The site on this PRC-barrel domain-containing protein posed a problem of mixed chemistry. Leucine, isoleucine, methionine and phenylalanine side chains lay among charged residues and loops with exposed backbone, so a binder had to cover greasy surface without leaving buried polar groups unpaired. All structures and changes in binding described here were computed, and none was measured.

The target sequence was: MKMRKMSSLMLSDKKVVDTEGGDMGVLHNIVADAETGILTELVVKPAAELDISKFKTDDGYLFISFDTVTAIKDVIVVDIKLIREQARAASAQKSVDF

The starting binder, a nanobody (VHH), was: QVQLVESGGGLVQPGGSLRLSCAASGFDDSGGIIYWVRQPPGKGLEWVSGILTQLDFGIYADSVEGRFTIIRDNDKKMVYLQMTSLKTEDTAVYYCAKGGSSDSGGQLEYEGQGTQVTVSS

The two are predicted to dock like this:
Amino acid sequence: MKMRKMSSLMLSDKKVVDTEGGDMGVLHNIVADAETGILTELVVKPAAELDISKFKTDDGYLFISFDTVTAIKDVIVVDIKLIREQARAASAQKSVDF
Amino acid sequence: QVQLVESGGGLVQPGGSLRLSCAASGFDDSGGIIYWVRQPPGKGLEWVSGILTQLDFGIYADSVEGRFTIIRDNDKKMVYLQMTSLKTEDTAVYYCAKGGSSDSGGQLEYEGQGTQVTVSS
Repeated sequence: MKMRKMSSLMLSDKKVVDTEGGDMGVLHNIVADAETGILTELVVKPAAELDISKFKTDDGYLFISFDTVTAIKDVIVVDIKLIREQARAASAQKSVDF
Repeated sequence: QVQLVESGGGLVQPGGSLRLSCAASGFDDSGGIIYWVRQPPGKGLEWVSGILTQLDFGIYADSVEGRFTIIRDNDKKMVYLQMTSLKTEDTAVYYCAKGGSSDSGGQLEYEGQGTQVTVSS
């Protein structure tokens, strides 16, 4: 189990959208591995219309793997296909991890 | 191609301050992270701080948070590490490195000789 590190400062108000044009929400924070400093996840305040049941969540925030980010410009673009693949892998991993 | 050259180290007493510089030739806006890492005497590399350049977002190891500040100057192609309240445990060779995301396996890329920081009374 990896140690998590989050910034103590609130981040920019950048919008997060997916590669199909869906509104994910607004960037809240970024998670890093406490041992390595590698950025691992975006913490996103979800859009009101988003069905969050299919995402990794904690305390009402989405946790989206940083490796799904395809662009950081006016908005942050995440790869929805990869997010879905990772969600399926995470469910399978929980089944085998006991 | 990014080339990273460190400077600004020196000998300082506990409680003192130093500012390290990282010249990042070839640096661009494509979303990379610049890290400061350090190697204490007789130990392996440990990360100190990182900055996600497109967001001007800094993150810090627990051991330095509140004492060190990472700063980016895109116009000068520089990244700095402002160190304050230095402790003897901060003694190390400091390197700046270009880091990948988790999809790169977390490999850090650095080429410099590093800059020595010695905190001693």

Residues are numbered sequentially along each chain, not by an antibody scheme. Each variant was made from and compared with the reference, the best design up to that point.

Predicted binding after L52H, L55V and F57Y was worse than that of the starting design. Binder Leu52 had rested against target Phe66 and Ile72, Leu55 against target Lys14 and Ile72, and Phe57 against target Ser7, Leu11 and Ile30. The variant could not be placed reliably. Adding polarity and trimming a side chain may have weakened these largely hydrophobic contacts, but no single mutation could be blamed.

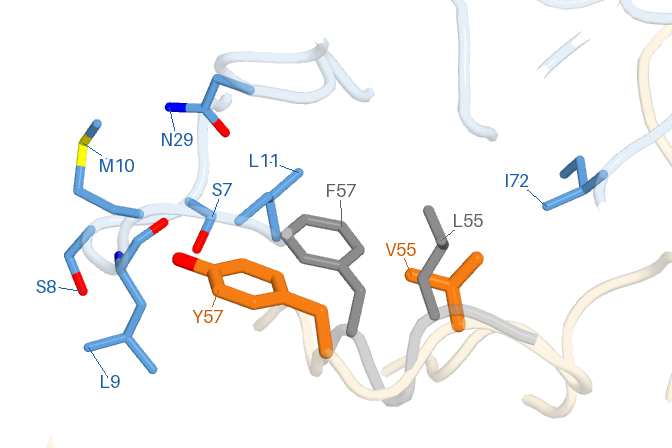
F57Y and L55V, laid onto the earlier pose, with old side chains in gray, new ones in orange and target residues including Ser7, Leu11 and Ile72 in blue. These views use one predicted model apiece and draw its polar contacts as dashes; a bond that most other predictions lack is treated as absent in the text.

The sequence containing L52I alone was predicted to bind more loosely, and it gave no dependable pose. Isoleucine is as hydrophobic as leucine but branches closer to the backbone, so shape probably mattered where this residue met target Phe66 and Ile72.

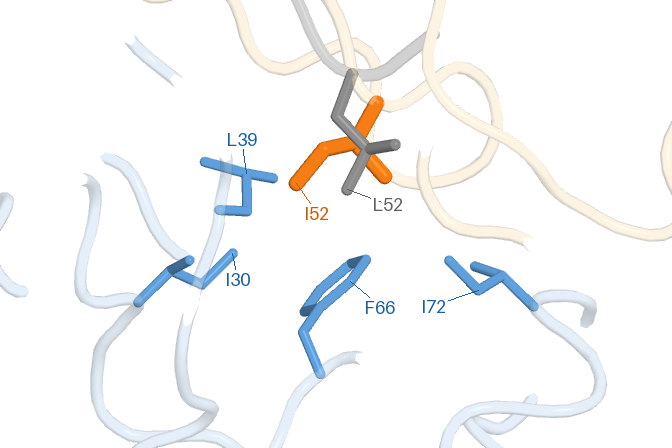
L52I beside target Ile30, Leu39, Phe66 and Ile72.

F57L amounted to a downgrade in modelled binding. The binder's phenyl ring had covered target Ser7, Leu11 and Ile30, and the smaller leucine may have filled that space less well in this design. Its position was too uncertain to confirm this.

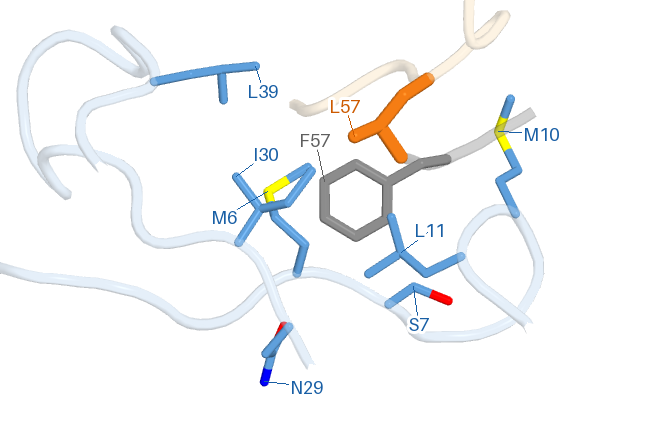
F57L among target residues including Ser7, Leu11, Ile30 and Leu39.

When the binder took on Q54L and F57I, the result was a predicted loss of binding. Binder Gln54 had leaned on target Ile72, while Phe57 occupied the patch around target Leu11 and Ile30. Removal of the ring was again a plausible cause, but no trustworthy pose emerged, and the starting design remained the reference.

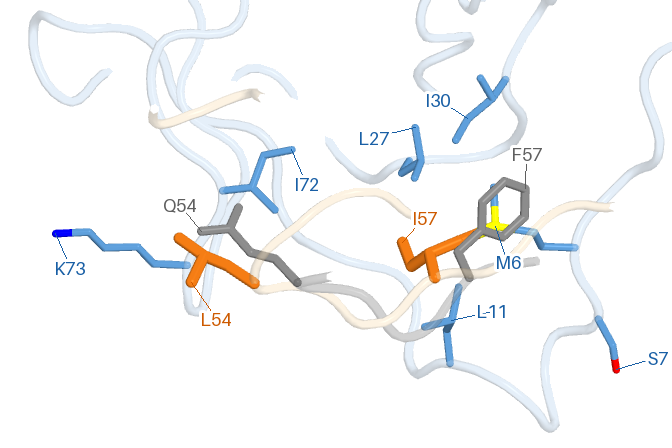
Q54L and F57I with target residues including Leu11, Ile30 and Ile72.

The D103H variant was computed to engage the target more strongly than the reference did. Binder Asp103 had made no lasting contact, whereas histidine settled against target Phe66, Val69 and Ile72. Binder Ile59 also gained contact with target Gly37. A largely neutral ring probably suited this hydrophobic patch better than a carboxylate, which is costly to strip of water. D103H was carried forward.

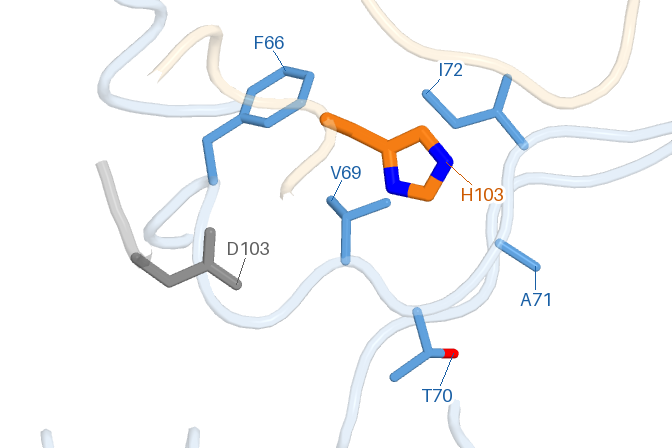
D103H near target Phe66, Val69 and Ile72, with the old binder laid onto the new pose.

Expected binding after F57L and S104A was far worse than that of the new reference. Binder Ser104 had touched target Leu39 and Phe66 and formed a backbone-to-backbone hydrogen bond with that leucine. Alanine could in principle keep such a bond, and with no reliable pose, the size of the drop went unexplained. F57L had already been unfavorable alone.

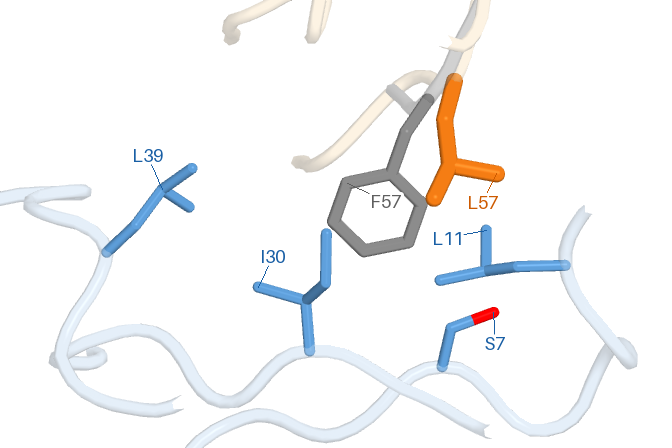
F57L laid onto the earlier pose, beside target Ser7, Leu11, Ile30 and Leu39.

The sequence containing F57L, H103N and S104A bound far more loosely in the prediction. It repeated the previous pair and also replaced the binder ring lying on target Phe66, Val69 and Ile72 with a small polar amide. The complex was again uncertain, so the share of each mutation could not be judged.

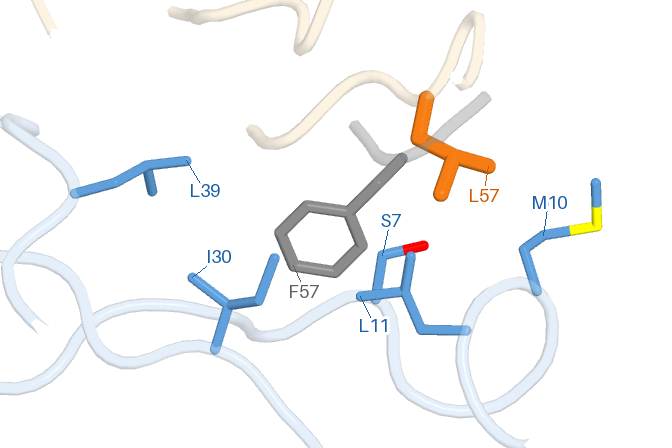
F57L with target Ser7, Met10, Leu11, Ile30 and Leu39.

Q54L on its own was a predicted downgrade. Leucine would seem a natural partner for target Ile72, which the binder's glutamine had contacted, but the variant found no convincing placement. The contacts offered no explanation.

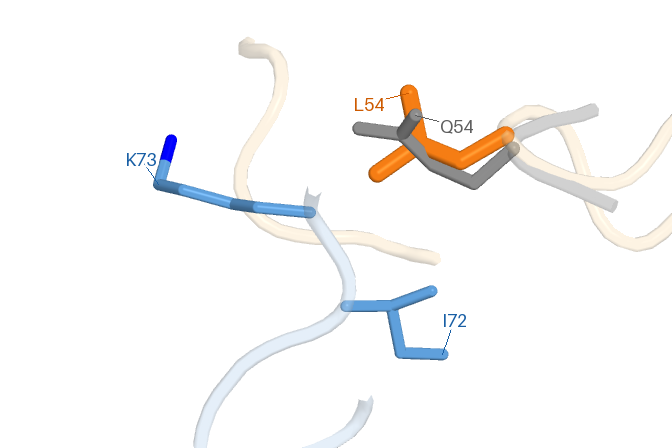
Q54L next to target Ile72 and Lys73.

Giving the binder S104W brought an improvement in computed binding. The serine's backbone hydrogen bond to target Leu39 and its contact with target Phe66 were no longer seen, and the tryptophan only grazed Leu39. A large indole can bury much hydrophobic surface, but these contacts did not account for the gain. S104W joined D103H in the reference.

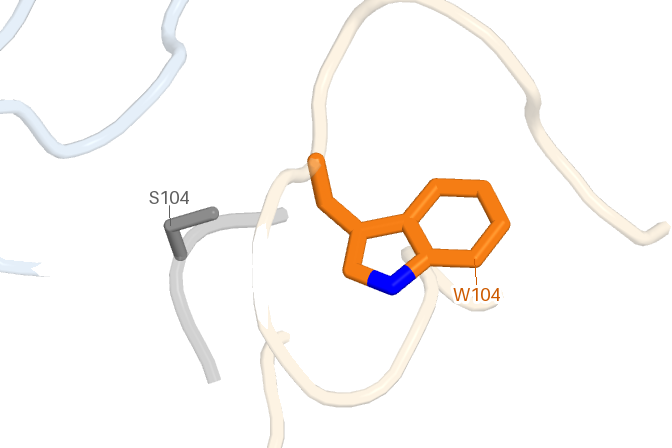
S104W, with the old binder laid onto the new pose and no target residue near enough to be drawn.

The variant with F57L and G58T was predicted to engage the target more strongly than the reference did. Binder Leu57 kept the ring's contacts with target Leu11 and Ile30 and exchanged target Met6 for Leu39. Binder Thr58 brushed target Ser8, where glycine had made no steady contact, while binder Leu52 lost its hold on target Leu39 and Ile72. Since every earlier variant with F57L had fared worse, leucine's value probably depended on its surroundings, perhaps the adjacent threonine or the newly acquired Trp104. Both mutations were kept.

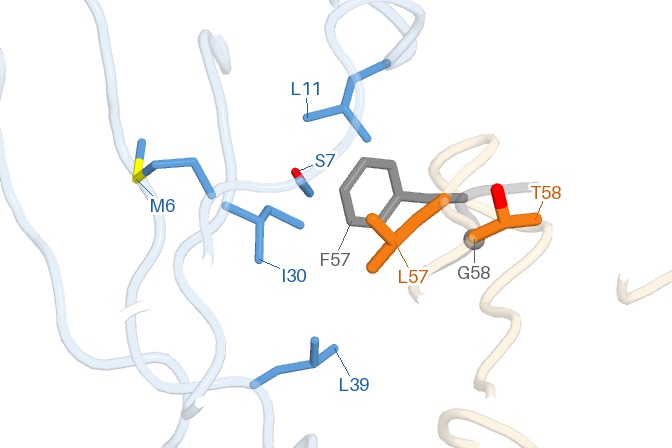
F57L and G58T with target Met6, Ser7, Leu11, Ile30 and Leu39.

Modelled binding after Y35F and G106K was far worse than that of the reference. Binder Phe35 still lay against target Gly37, but lacked the hydroxyl for tyrosine's hydrogen bond to that backbone. Binder Lys106 formed a salt bridge with target Asp67, replacing glycine's faint contact with target Ile38. The lost hydrogen bond was a likely cost, although the lysine could also have strained its loop.

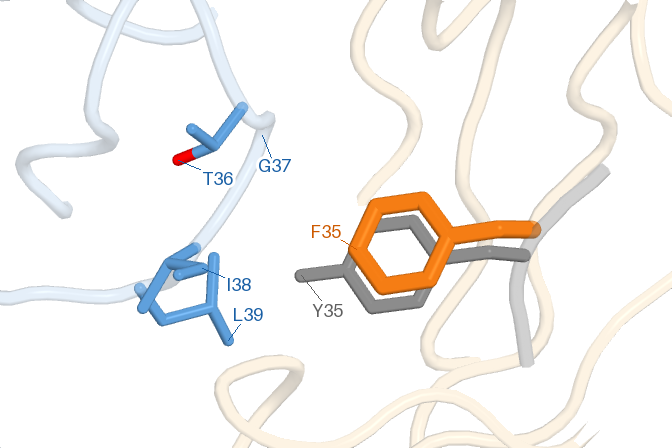
Y35F against target Thr36, Gly37, Ile38 and Leu39.

The sequence containing D56S was predicted to bind about as tightly as the reference and was not adopted. Aspartate and serine both merely skimmed target Met10, Leu11 and Ser12, suggesting that the negative charge contributed little there.

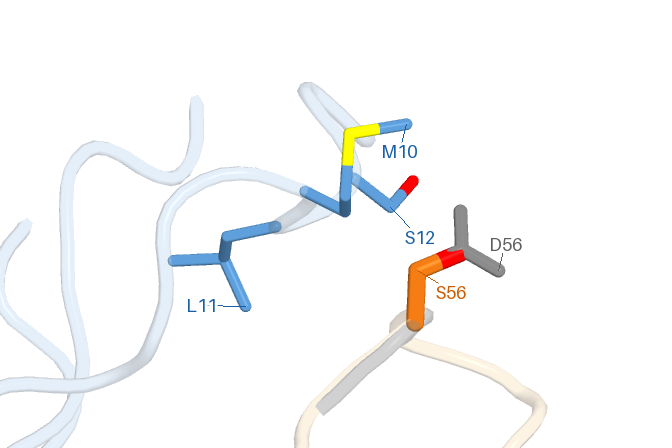
D56S alongside target Met10, Leu11 and Ser12.

Together, S101I, H103N and G106A were roughly neutral for computed binding. Binder Ser101 had no steady target contact, and by this stage neither did His103. The new Ile101 lightly touched target Val69 and Thr70, Asn103 grazed target Ile38, and Ala106 sat more firmly on that isoleucine than glycine had. Binder Trp104 also gained hydrogen bonds to the backbones of target Leu39 and Phe66. The added contacts brought no clear benefit, and the reference stood.

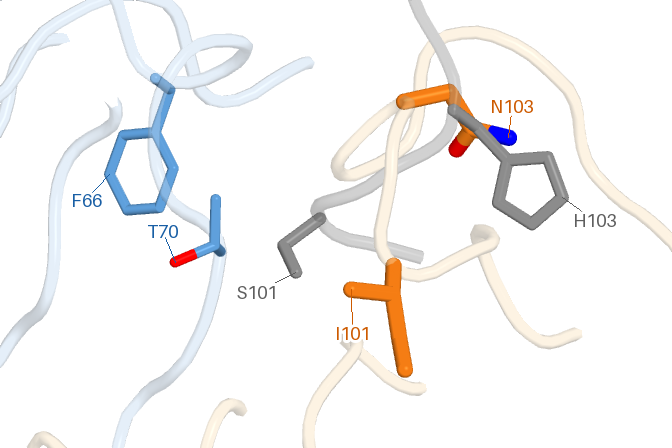
S101I and H103N near target Phe66 and Thr70.

Introducing L55Y, L57Y and S101W led to a large predicted loss of binding, with no credible pose. Binder Leu55 had nestled among target Lys14, Leu27, Ile72 and Ile76 and shared a backbone hydrogen bond with target Ser12. Binder Leu57 had covered target Leu11, Ile30 and Leu39, while Ser101 had no regular partner. The tyrosines may have been too bulky or polar for the leucine sites, though the tryptophan could also have contributed.

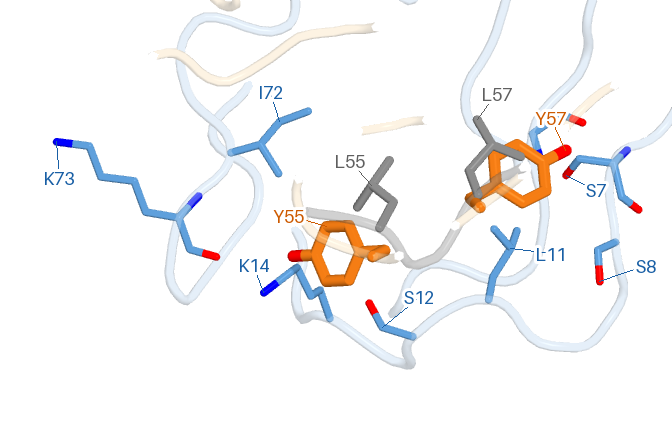
L55Y and L57Y laid onto the earlier pose, among target residues including Leu11, Ser12, Lys14, Ile30 and Ile72.

The variant carrying I34M, Q54L and D56N engaged the target more strongly in the model than the reference did. Binder Asn56 made a hydrogen bond to the backbone of target Met10, which aspartate had only skimmed. An amide can donate to a backbone carbonyl as a carboxylate cannot, and the serine tried earlier may have been too short. Binder Leu54 retained glutamine's contact with target Ile72, and neither residue at position 34 held a target contact. The new bond was an attractive explanation, especially as Q54L alone had been unfavorable, but it was not tested separately. All three mutations were carried forward.

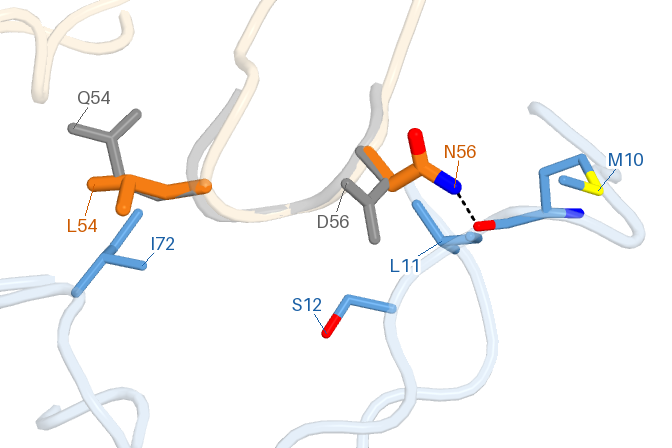
Q54L and D56N with target Met10, Leu11, Ser12 and Ile72.

Predicted binding after Y35H and L54V was worse than that of the reference. Binder Val54 still met target Ile72, and His35 still met target Gly37, but the hydrogen bond to that glycine's backbone disappeared. So did the bond from binder Trp47 to the backbone of target Ala34. Histidine probably could not match tyrosine's reach, although a cost from the smaller valine could not be excluded.

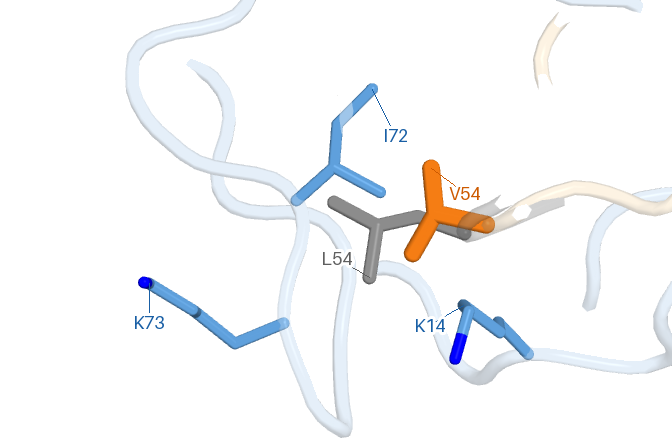
L54V beside target Lys14, Ile72 and Lys73.

The sequence containing G31N was expected to bind far more loosely. Binder Gly31 had no persistent target contact, and asparagine scarcely reached target Ile72, so the contacts did not explain the drop. Glycine may have permitted a loop shape or close fit that a side chain disturbed.

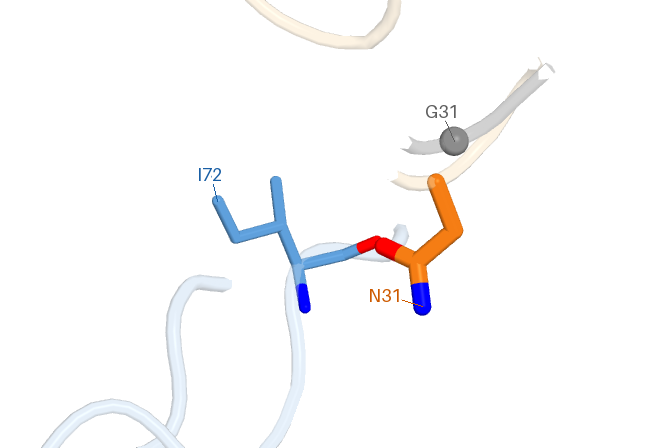
G31N near target Ile72.

The best design overall combined I34M, Q54L, D56N, F57L, G58T, D103H and S104W. Its predicted binding was far better than that of the starting design, and its interface was modelled with moderate confidence.

Its sequence was: QVQLVESGGGLVQPGGSLRLSCAASGFDDSGGIMYWVRQPPGKGLEWVSGILTLLNLTIYADSVEGRFTIIRDNDKKMVYLQMTSLKTEDTAVYYCAKGGSSHWGGQLEYEGQGTQVTVSS

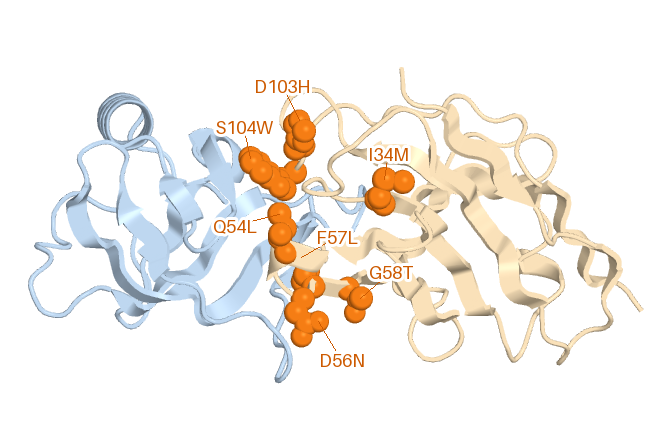
The final complex, with the target in pale blue, the binder in pale orange and side chains that differ from the start as orange spheres.

The predictions favored a binder that covered the target's hydrophobic patches with well-fitted side chains. Binder Leu55 lay among target Lys14, Leu27, Ile72 and Ile76, and Leu57, accompanied by Thr58, covered target Leu11, Ile30 and Leu39. In the final model, the large aromatic Trp104 occupied target Phe66, Val69, Ala71 and Ile72, much the same patch that binder His103 had once held. Binder Ile33, Leu54 and Ile59 added aliphatic contacts with target Leu39, Ile72 and Met6, respectively.

Around this packing, the predictions favored hydrogen bonds to the target's backbone: binder Tyr35 to target Gly37, Trp47 to target Ala34 and Asn56 to target Met10. The binder's own backbone at Leu55 and Tyr60 bonded to target Ser12 and Arg4, and its acidic Asp62 and Glu65 formed salt bridges with that arginine.

The predictions disfavored asparagine in place of binder Gly31 and isoleucine in place of Leu52, along with combinations that removed Tyr35, put tyrosine at 55 or 57, or paired Ala104 with Leu57. Leucine at 54 and at 57 each lowered predicted binding when first tried alone, yet both belonged to the best design, so those positions were best judged together with the rest of the binder.